# Design review: a minibinder against UPF0125 protein ASQ50_07790

The starting design is a 68-residue helical minibinder against ASQ50_07790, a UPF0125 protein from Gammaproteobacteria.

Target sequence: MQVEVAYARPDKQQIVAIEVPEGTTAIEAVKLSGITDIFPEIDPDATDMGVFGKVIKDPAGHELREGDRVELYRPLKIDPKQARLNRAKKKA

Starting design: SEAAAQALLKSPNALEKIRRAFRRSGSARAFVRRYGDKLLTRAIIKARNSGDEDAYEEFRDGMREVRQ

Co-folded model of the target and the binder:
């Protein structure tokens, strides 16, 4: 199935189209897209994600549908609660 | 058009200019017809990255409408 992965910052933006198997999750698609090679600041295991503006609560478990466009959000400001959660997940 | 989308992206306060253009278009579908759906995706990302929750919700709702 065809999906897209999008990222934007003030000076550079990219949307990458890829073919993935059915059942591919949002995180898997991000890793398969190679967008982290274009934007090395992205950590796909710690980045908030959305599809067509709807935030994905569990990107590791969210299976994509044909034609979905995953959006990668950059945390310019990190909520202290979220920072604690991110450190805990890194040890896992 | 791509040229119109790029003009907005290059502007100082690009997010504010995109938001104004979105509202002036009269509908999310009209905005996408003129500027493309990829600009709306970029607007969503930029609004969320800047912490502008009102802009984010506005663009998100517009994308949802376009996708119906």
């Amino acid at each position: 199935m065809q999906v897209e992965v999008a990222y934007a910052r003030p000076d550079k933006q990219q949307i990458v189209a890829i073919e993935v198997p059915e059942g591919t999750t949002a995180i898997e698609a991000v890793k398969l897209s190679g967008i982290t090679d274009i934007f090395p600041e992205i950590d796909p295991d710690a980045t908030d994600m959305g599809v067509f503006g709807k935030v994905i609560k569990d990107p590791a478990g969210h299976e994509l549908r044909e034609g979905d466009r995953v959006e990668l959000y950059r945390p310019l400001k990190i909520d202290p609660k979220q920072a604690r959660l991110n450190r805990a997940k890194k040890k896992a | 058009s791509e040229a119109a989308a790029q003009a907005l992206l290059k502007s100082p306060n690009a997010l504010e200019k995109i938001r104004r253009a979105f509202r002036r278009s009269g509908s999310a579908r009209a905005f996408v017809r003129r500027y493309g759906d990829k600009l709306l995706t970029r607007a969503i990302i930029k609004a969320r990255n800047s912490g502008d929750e009102d802009a984010y919700e506005e663009f998100r709702d517009g994308m949802r409408e376009v996708r119906q």

All structures and outcomes here come from computation, not experiment.

Binder helix 4 lies across the target's strands, with I45 against target A6, Y7, A8, E71 and Y73. On either side, D37 and R48 form salt bridges with target R69 and D48, while N49 hydrogen-bonds to the target backbone. Helix 5 covers the target loop at F52 and G53. The template, meaning the best design so far, is the parent of each new design.

1. The modeled complex suggests that I45V with R48Q loosens binding. The smaller valine keeps only target E71 from isoleucine's broad footprint. Glutamine trades the salt bridge for hydrogen bonds to the target backbone at A8, L72 and R74, and the binder shifts. Either mutation could be responsible.

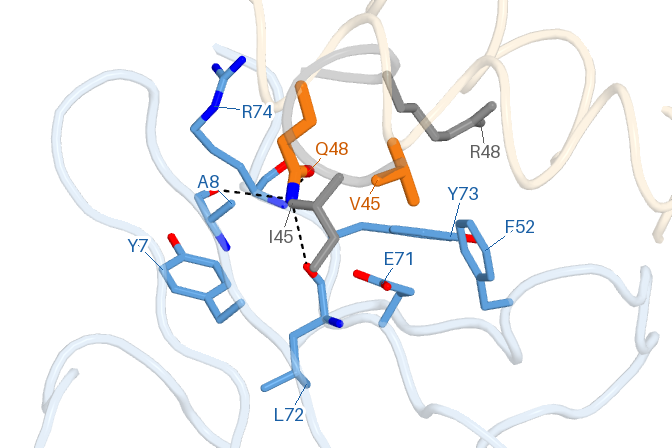
I45V and R48Q near target A8, E71, L72 and R74, with old side chains gray, new ones orange and target residues blue. Throughout, dashed lines are the polar contacts of just the one model drawn; some don't hold up in repeat predictions, and the text doesn't count them.

2. If N49I is introduced, the predicted verdict is little change, and the template stays. Hydrogen bonds to the backbone of target A8 and R74 give way to packing against target Y7 and Y73. The nonpolar contact may roughly repay the lost bonds.

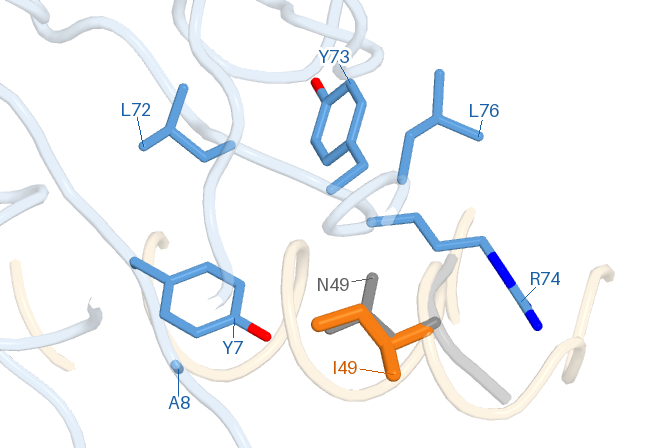
N49I with target Y7, A8, Y73 and R74.

3. Swapping in T41W is expected to leave a far weaker binder. Threonine rests against target I15 and R69 and hydrogen-bonds to the latter. With tryptophan the binder cannot be placed reliably, perhaps because the ring needs more room than this site offers.

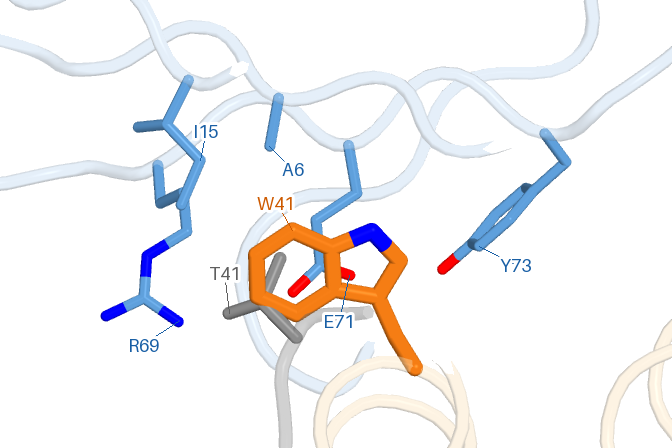
T41W with target I15, R69 and E71.

4. Following A14P and R48Y, the modeled complex shows improved binding, and this design becomes the template. Tyrosine replaces the salt bridge to target D48 with a hydrogen bond, stays against target Y73 and reaches P75. An aromatic ring suits such tyrosine and proline neighbors. Position 14 makes no lasting contact before or after, but its contribution cannot be separated.

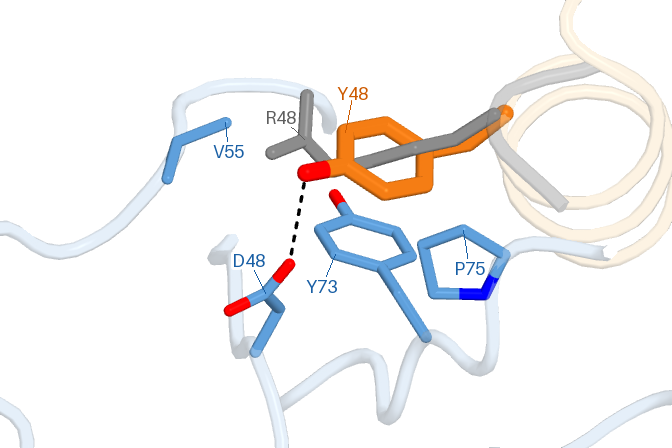
R48Y with target D48, Y73 and P75.

5. Within the binder, R60Y and M63V decrease predicted affinity. Tyrosine keeps target G53 and adds K54, while valine still meets target F52, though a shorter side chain may cover that ring less well. Elsewhere, T41 gains target I15 and K38 loses its salt bridge to target E4.

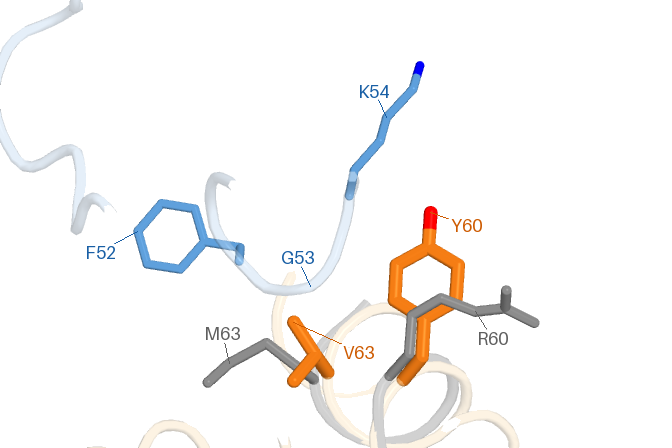
R60Y and M63V with target F52, G53 and K54, the old binder overlaid on the new pose.

6. Applied together, N49Y and Y56L are predicted to be highly detrimental. In the template, N49 hydrogen-bonds to the target backbone at A8, R74 and L76, and Y56 does so at G53. The mutant has no dependable bound arrangement. Crowding at 49 and loss of the hydroxyl at 56 are both plausible causes.

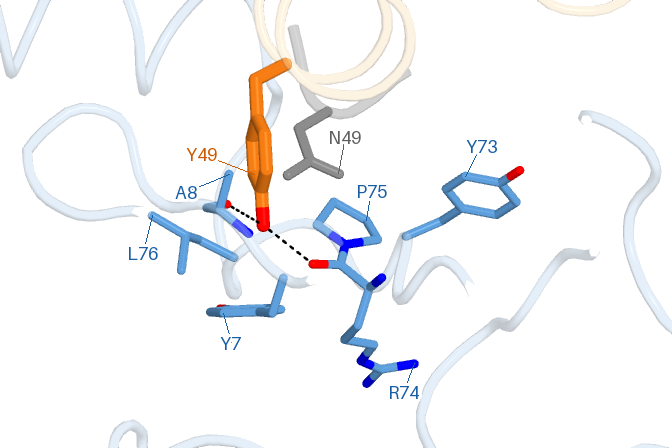
N49Y with target A8, R74 and L76.

7. The model suggests that N49M with R67K greatly loosens binding. Methionine lies against target Y7, Y73 and R74 without asparagine's hydrogen bonds, and Y48 loses target P75. Lysine meets target F52 as arginine does. Since isoleucine is tolerated at 49 in the starting design, methionine's length may matter more than the missing bonds, though R67K may share the blame.

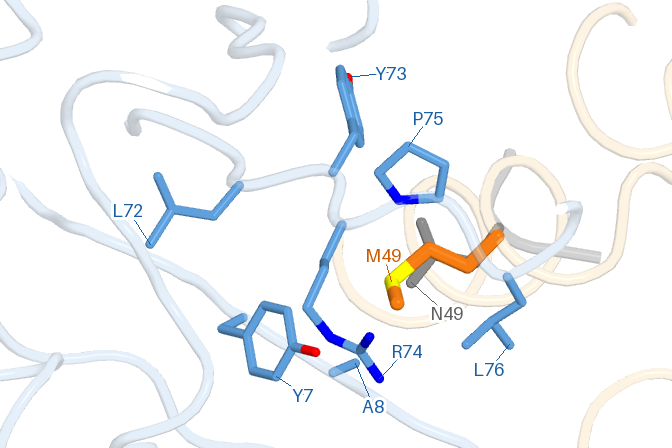
N49M with target Y7, Y73, R74 and P75.

8. With R42L and E53L introduced, the computed verdict is improvement, and both enter the template. Leucine 42 keeps target Q13 and adds I15, a natural hydrophobic partner. Position 53 has no persistent target contact in either form, so any contribution from it is probably indirect.

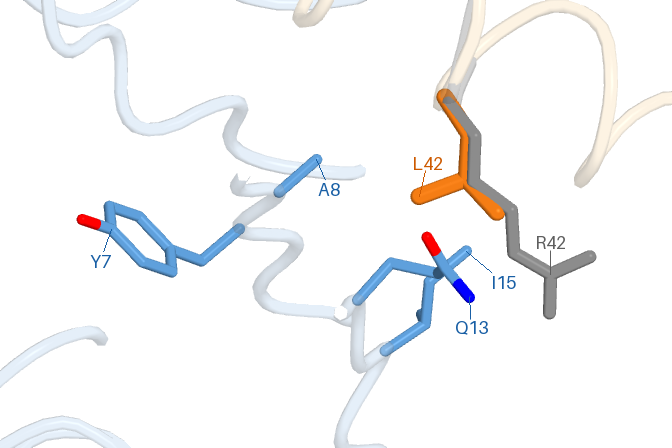
R42L with target Q13 and I15.

9. Swapping in L42M is expected to leave an about equally good binder, so leucine stays. Methionine retains target Q13 and I15 and extends to Q14, and Y48 gains packing against target D48. However, K38 loses its salt bridge to target E4 and T41 loses target E71. Either nonpolar side chain seems to serve.

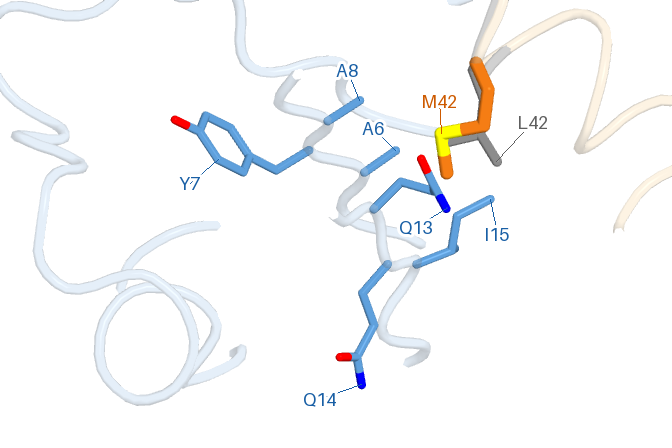
L42M with target Q13, Q14 and I15.

10. Following M63V alone, the modeled complex shows impaired binding. Both residues touch target F52, so the contacts do not explain the loss, although flexible methionine may fit the ring better than short, branched valine. This mutation could also account for design 5.

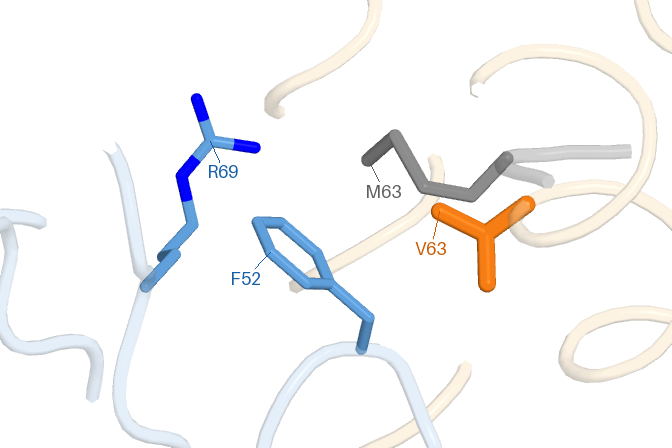
M63V with target F52 and R69.

11. The L9N and I44K mutations decrease predicted affinity. Asparagine keeps leucine's contact with target Q13. Lysine leaves target G53 for a salt bridge with E71 and a hydrogen bond to Y73. Binder Y56 gains packing against target Y73, but Y48 and Y56 lose their hydrogen bonds to target D48 and G53. The new charge pair may not repay this rearrangement and the cost of shedding water.

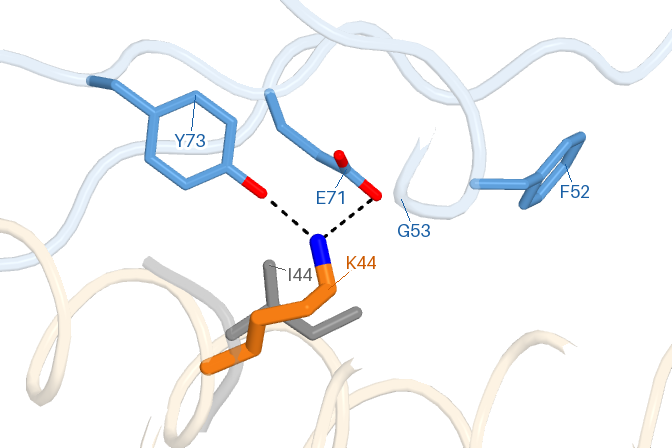
I44K with target G53, E71 and Y73.

12. Applied to the template, D37I and L42R are predicted to be detrimental. Isoleucine loses the salt bridge and only grazes target R69. Arginine still reaches target Q13 and I15 but returns a charge to a partly hydrophobic site. Binder N49 gains target P75, while I45 loses target Y73 and Y48 its hydrogen bond. Both mutations may cost something.

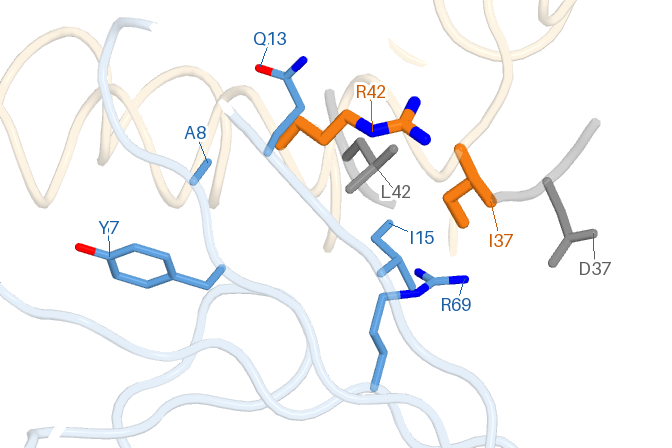
L42R and D37I with target Q13, I15 and R69.

13. The modeled complex suggests that D37Q with I44L loosens binding sharply. Glutamine holds target R69 by a hydrogen bond in place of the salt bridge, leucine stays against target G53, and T41 loses target E71. These modest differences do not explain so large a drop.

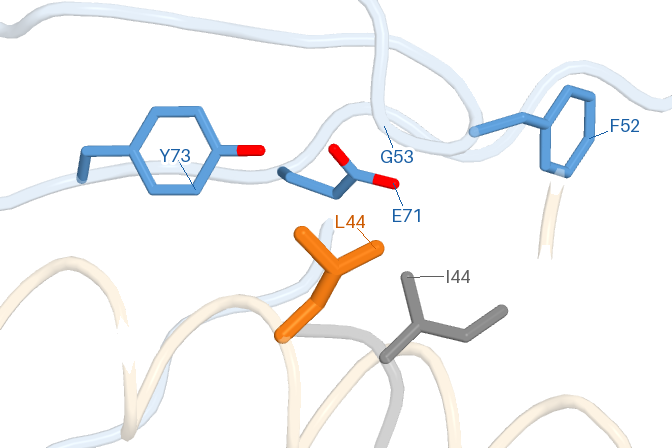
I44L with target F52, G53, E71 and Y73.

14. If K46L is introduced, the predicted verdict is improvement, and the template takes it up. Lysine touches target A8 and hydrogen-bonds to Q13 and the R9 backbone, whereas leucine lies along target A8, R9 and P10. Binder P14 now meets target P10 and N49 meets target P75. Nonpolar coverage here apparently outweighs the losses, which include I45's contact with target Y73 and Y48's hydrogen bond.

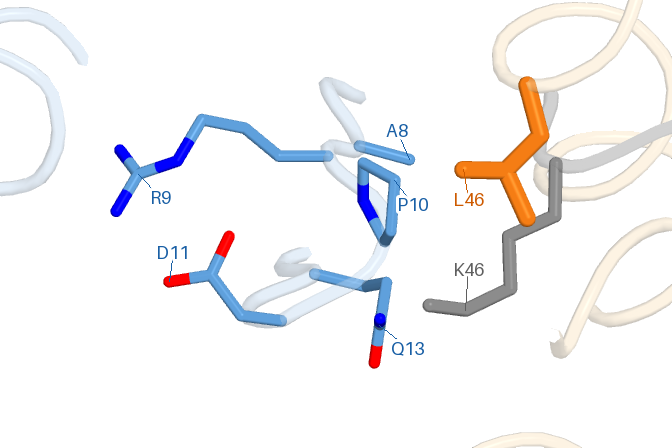
K46L with target A8, R9, P10 and Q13.

15. Swapping in D37S is expected to leave a comparable binder, and the template keeps aspartate. Serine replaces the salt bridge to target R69 with side-chain and backbone hydrogen bonds. A polar partner thus seems sufficient, which casts suspicion on I44L in design 13 without isolating it.

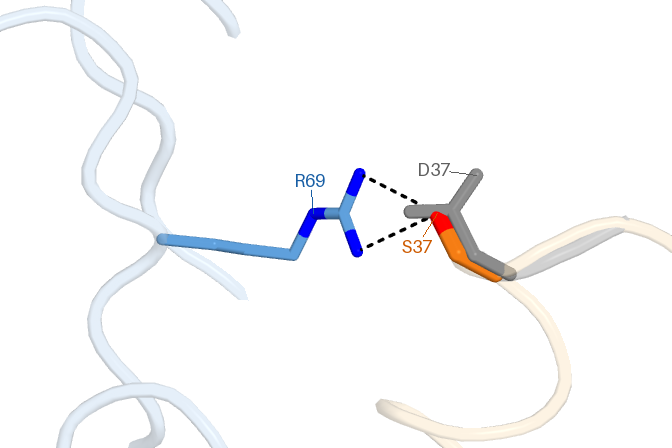
D37S with target R69.

16. Following E16S and D37E, the modeled complex shows essentially unchanged binding, and neither is kept. Glutamate preserves the salt bridge to target R69, whose flexibility probably absorbs the extra length. Position 16 makes no regular contact either way.

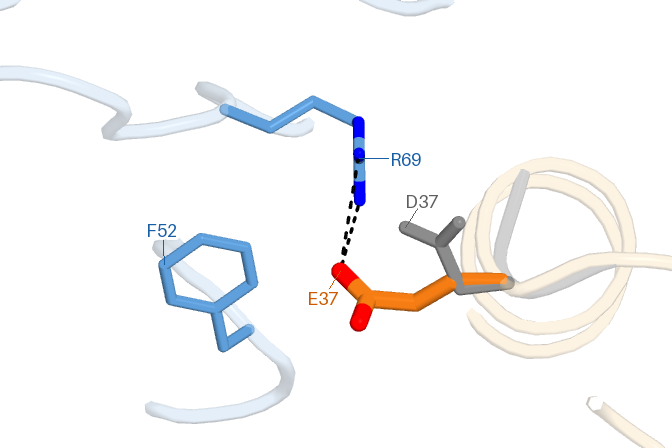
D37E with target F52 and R69.

17. Together, D37E and M63F greatly decrease predicted affinity. The salt bridge to target R69 and the contact with target F52 persist, while T41 loses target E71. Because D37E is tolerated in design 16, M63F is the likely cause. A rigid ring may fit poorly where methionine can bend.

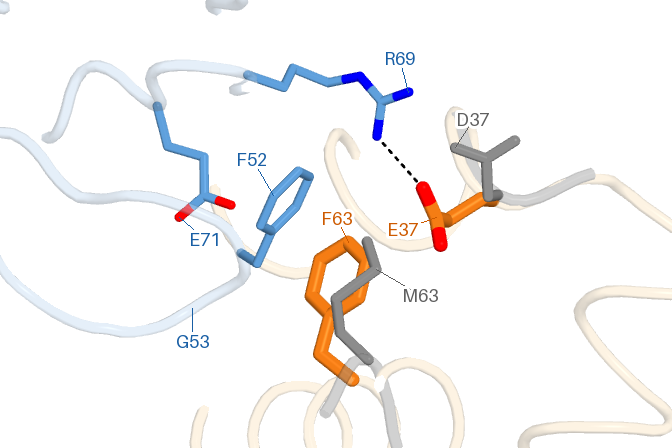
M63F and D37E with target F52, R69 and E71.

18. Applied to this binder, I45L is predicted to be detrimental. Leucine keeps target A6, Y7 and E71 but exchanges A8 for Y73. Binder T41, I44 and N49 lose target E71, G53 and P75 respectively, although R64 gains a hydrogen bond to the target's G53 backbone. Moving the branch point of this central side chain seems to unsettle its neighbors.

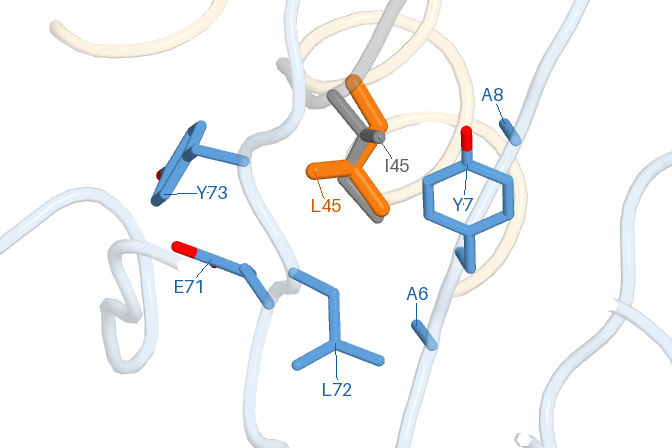
I45L with target A6, Y7, A8, E71 and Y73.

19. The model suggests that N49M with S50I severely loosens binding. In the template, N49 nestles against target Y73, R74 and P75 and bonds to the R74 and L76 backbone, while S50 just brushes target I78. The mutant's placement is too uncertain to read contacts. The result echoes design 7, but added bulk at 50 may contribute.

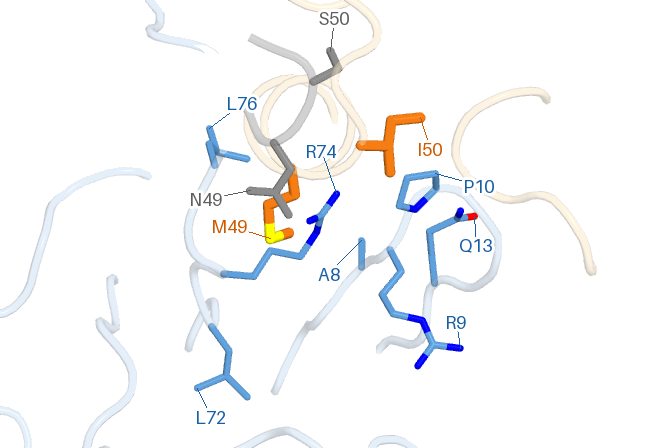
N49M and S50I with target A8, P10, R74 and L76.

The best design overall is design 14, carrying A14P, R42L, K46L, R48Y and E53L. It is predicted to bind far better than the starting design, and its confidently modeled interface also includes a salt bridge from binder E57 to target R87.

Final design: SEAAAQALLKSPNPLEKIRRAFRRSGSARAFVRRYGDKLLTLAIILAYNSGDLDAYEEFRDGMREVRQ

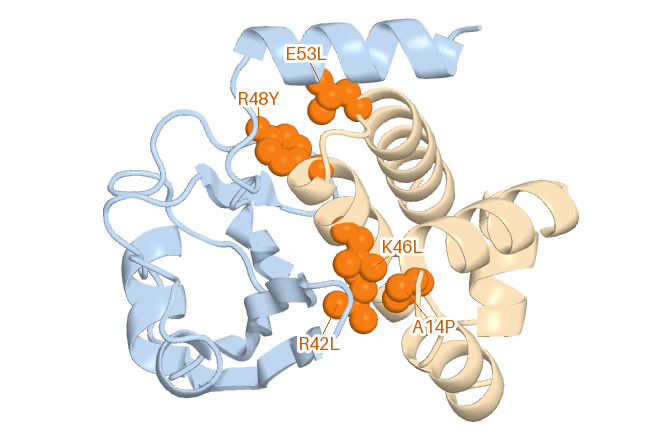
The final complex, with the target pale blue, the binder pale orange and side chains that differ from the start as orange spheres.

The predictions favor a helix that lays closely fitted nonpolar side chains across the target's strands. That means isoleucine at 45 over target A6 to A8, leucine or methionine at 42 beside target I15, and leucine at 46 against target A8 to P10. Tyrosine at 48 appears to suit target Y73 and P75, and methionine is preferred at 63 against target F52.

Around this core, they favor an acid or serine at 37 for target R69, and retaining T41, I44, Y56 and N49, although isoleucine at 49 is tolerated in the starting design. They disfavor tryptophan at 41, leucine at 45 and valine at 63. On evidence from paired mutations only, they also disfavor phenylalanine at 63, methionine or tyrosine at 49, and lysine or leucine at 44. Side-chain shape appears to matter more to this target than additional salt bridges.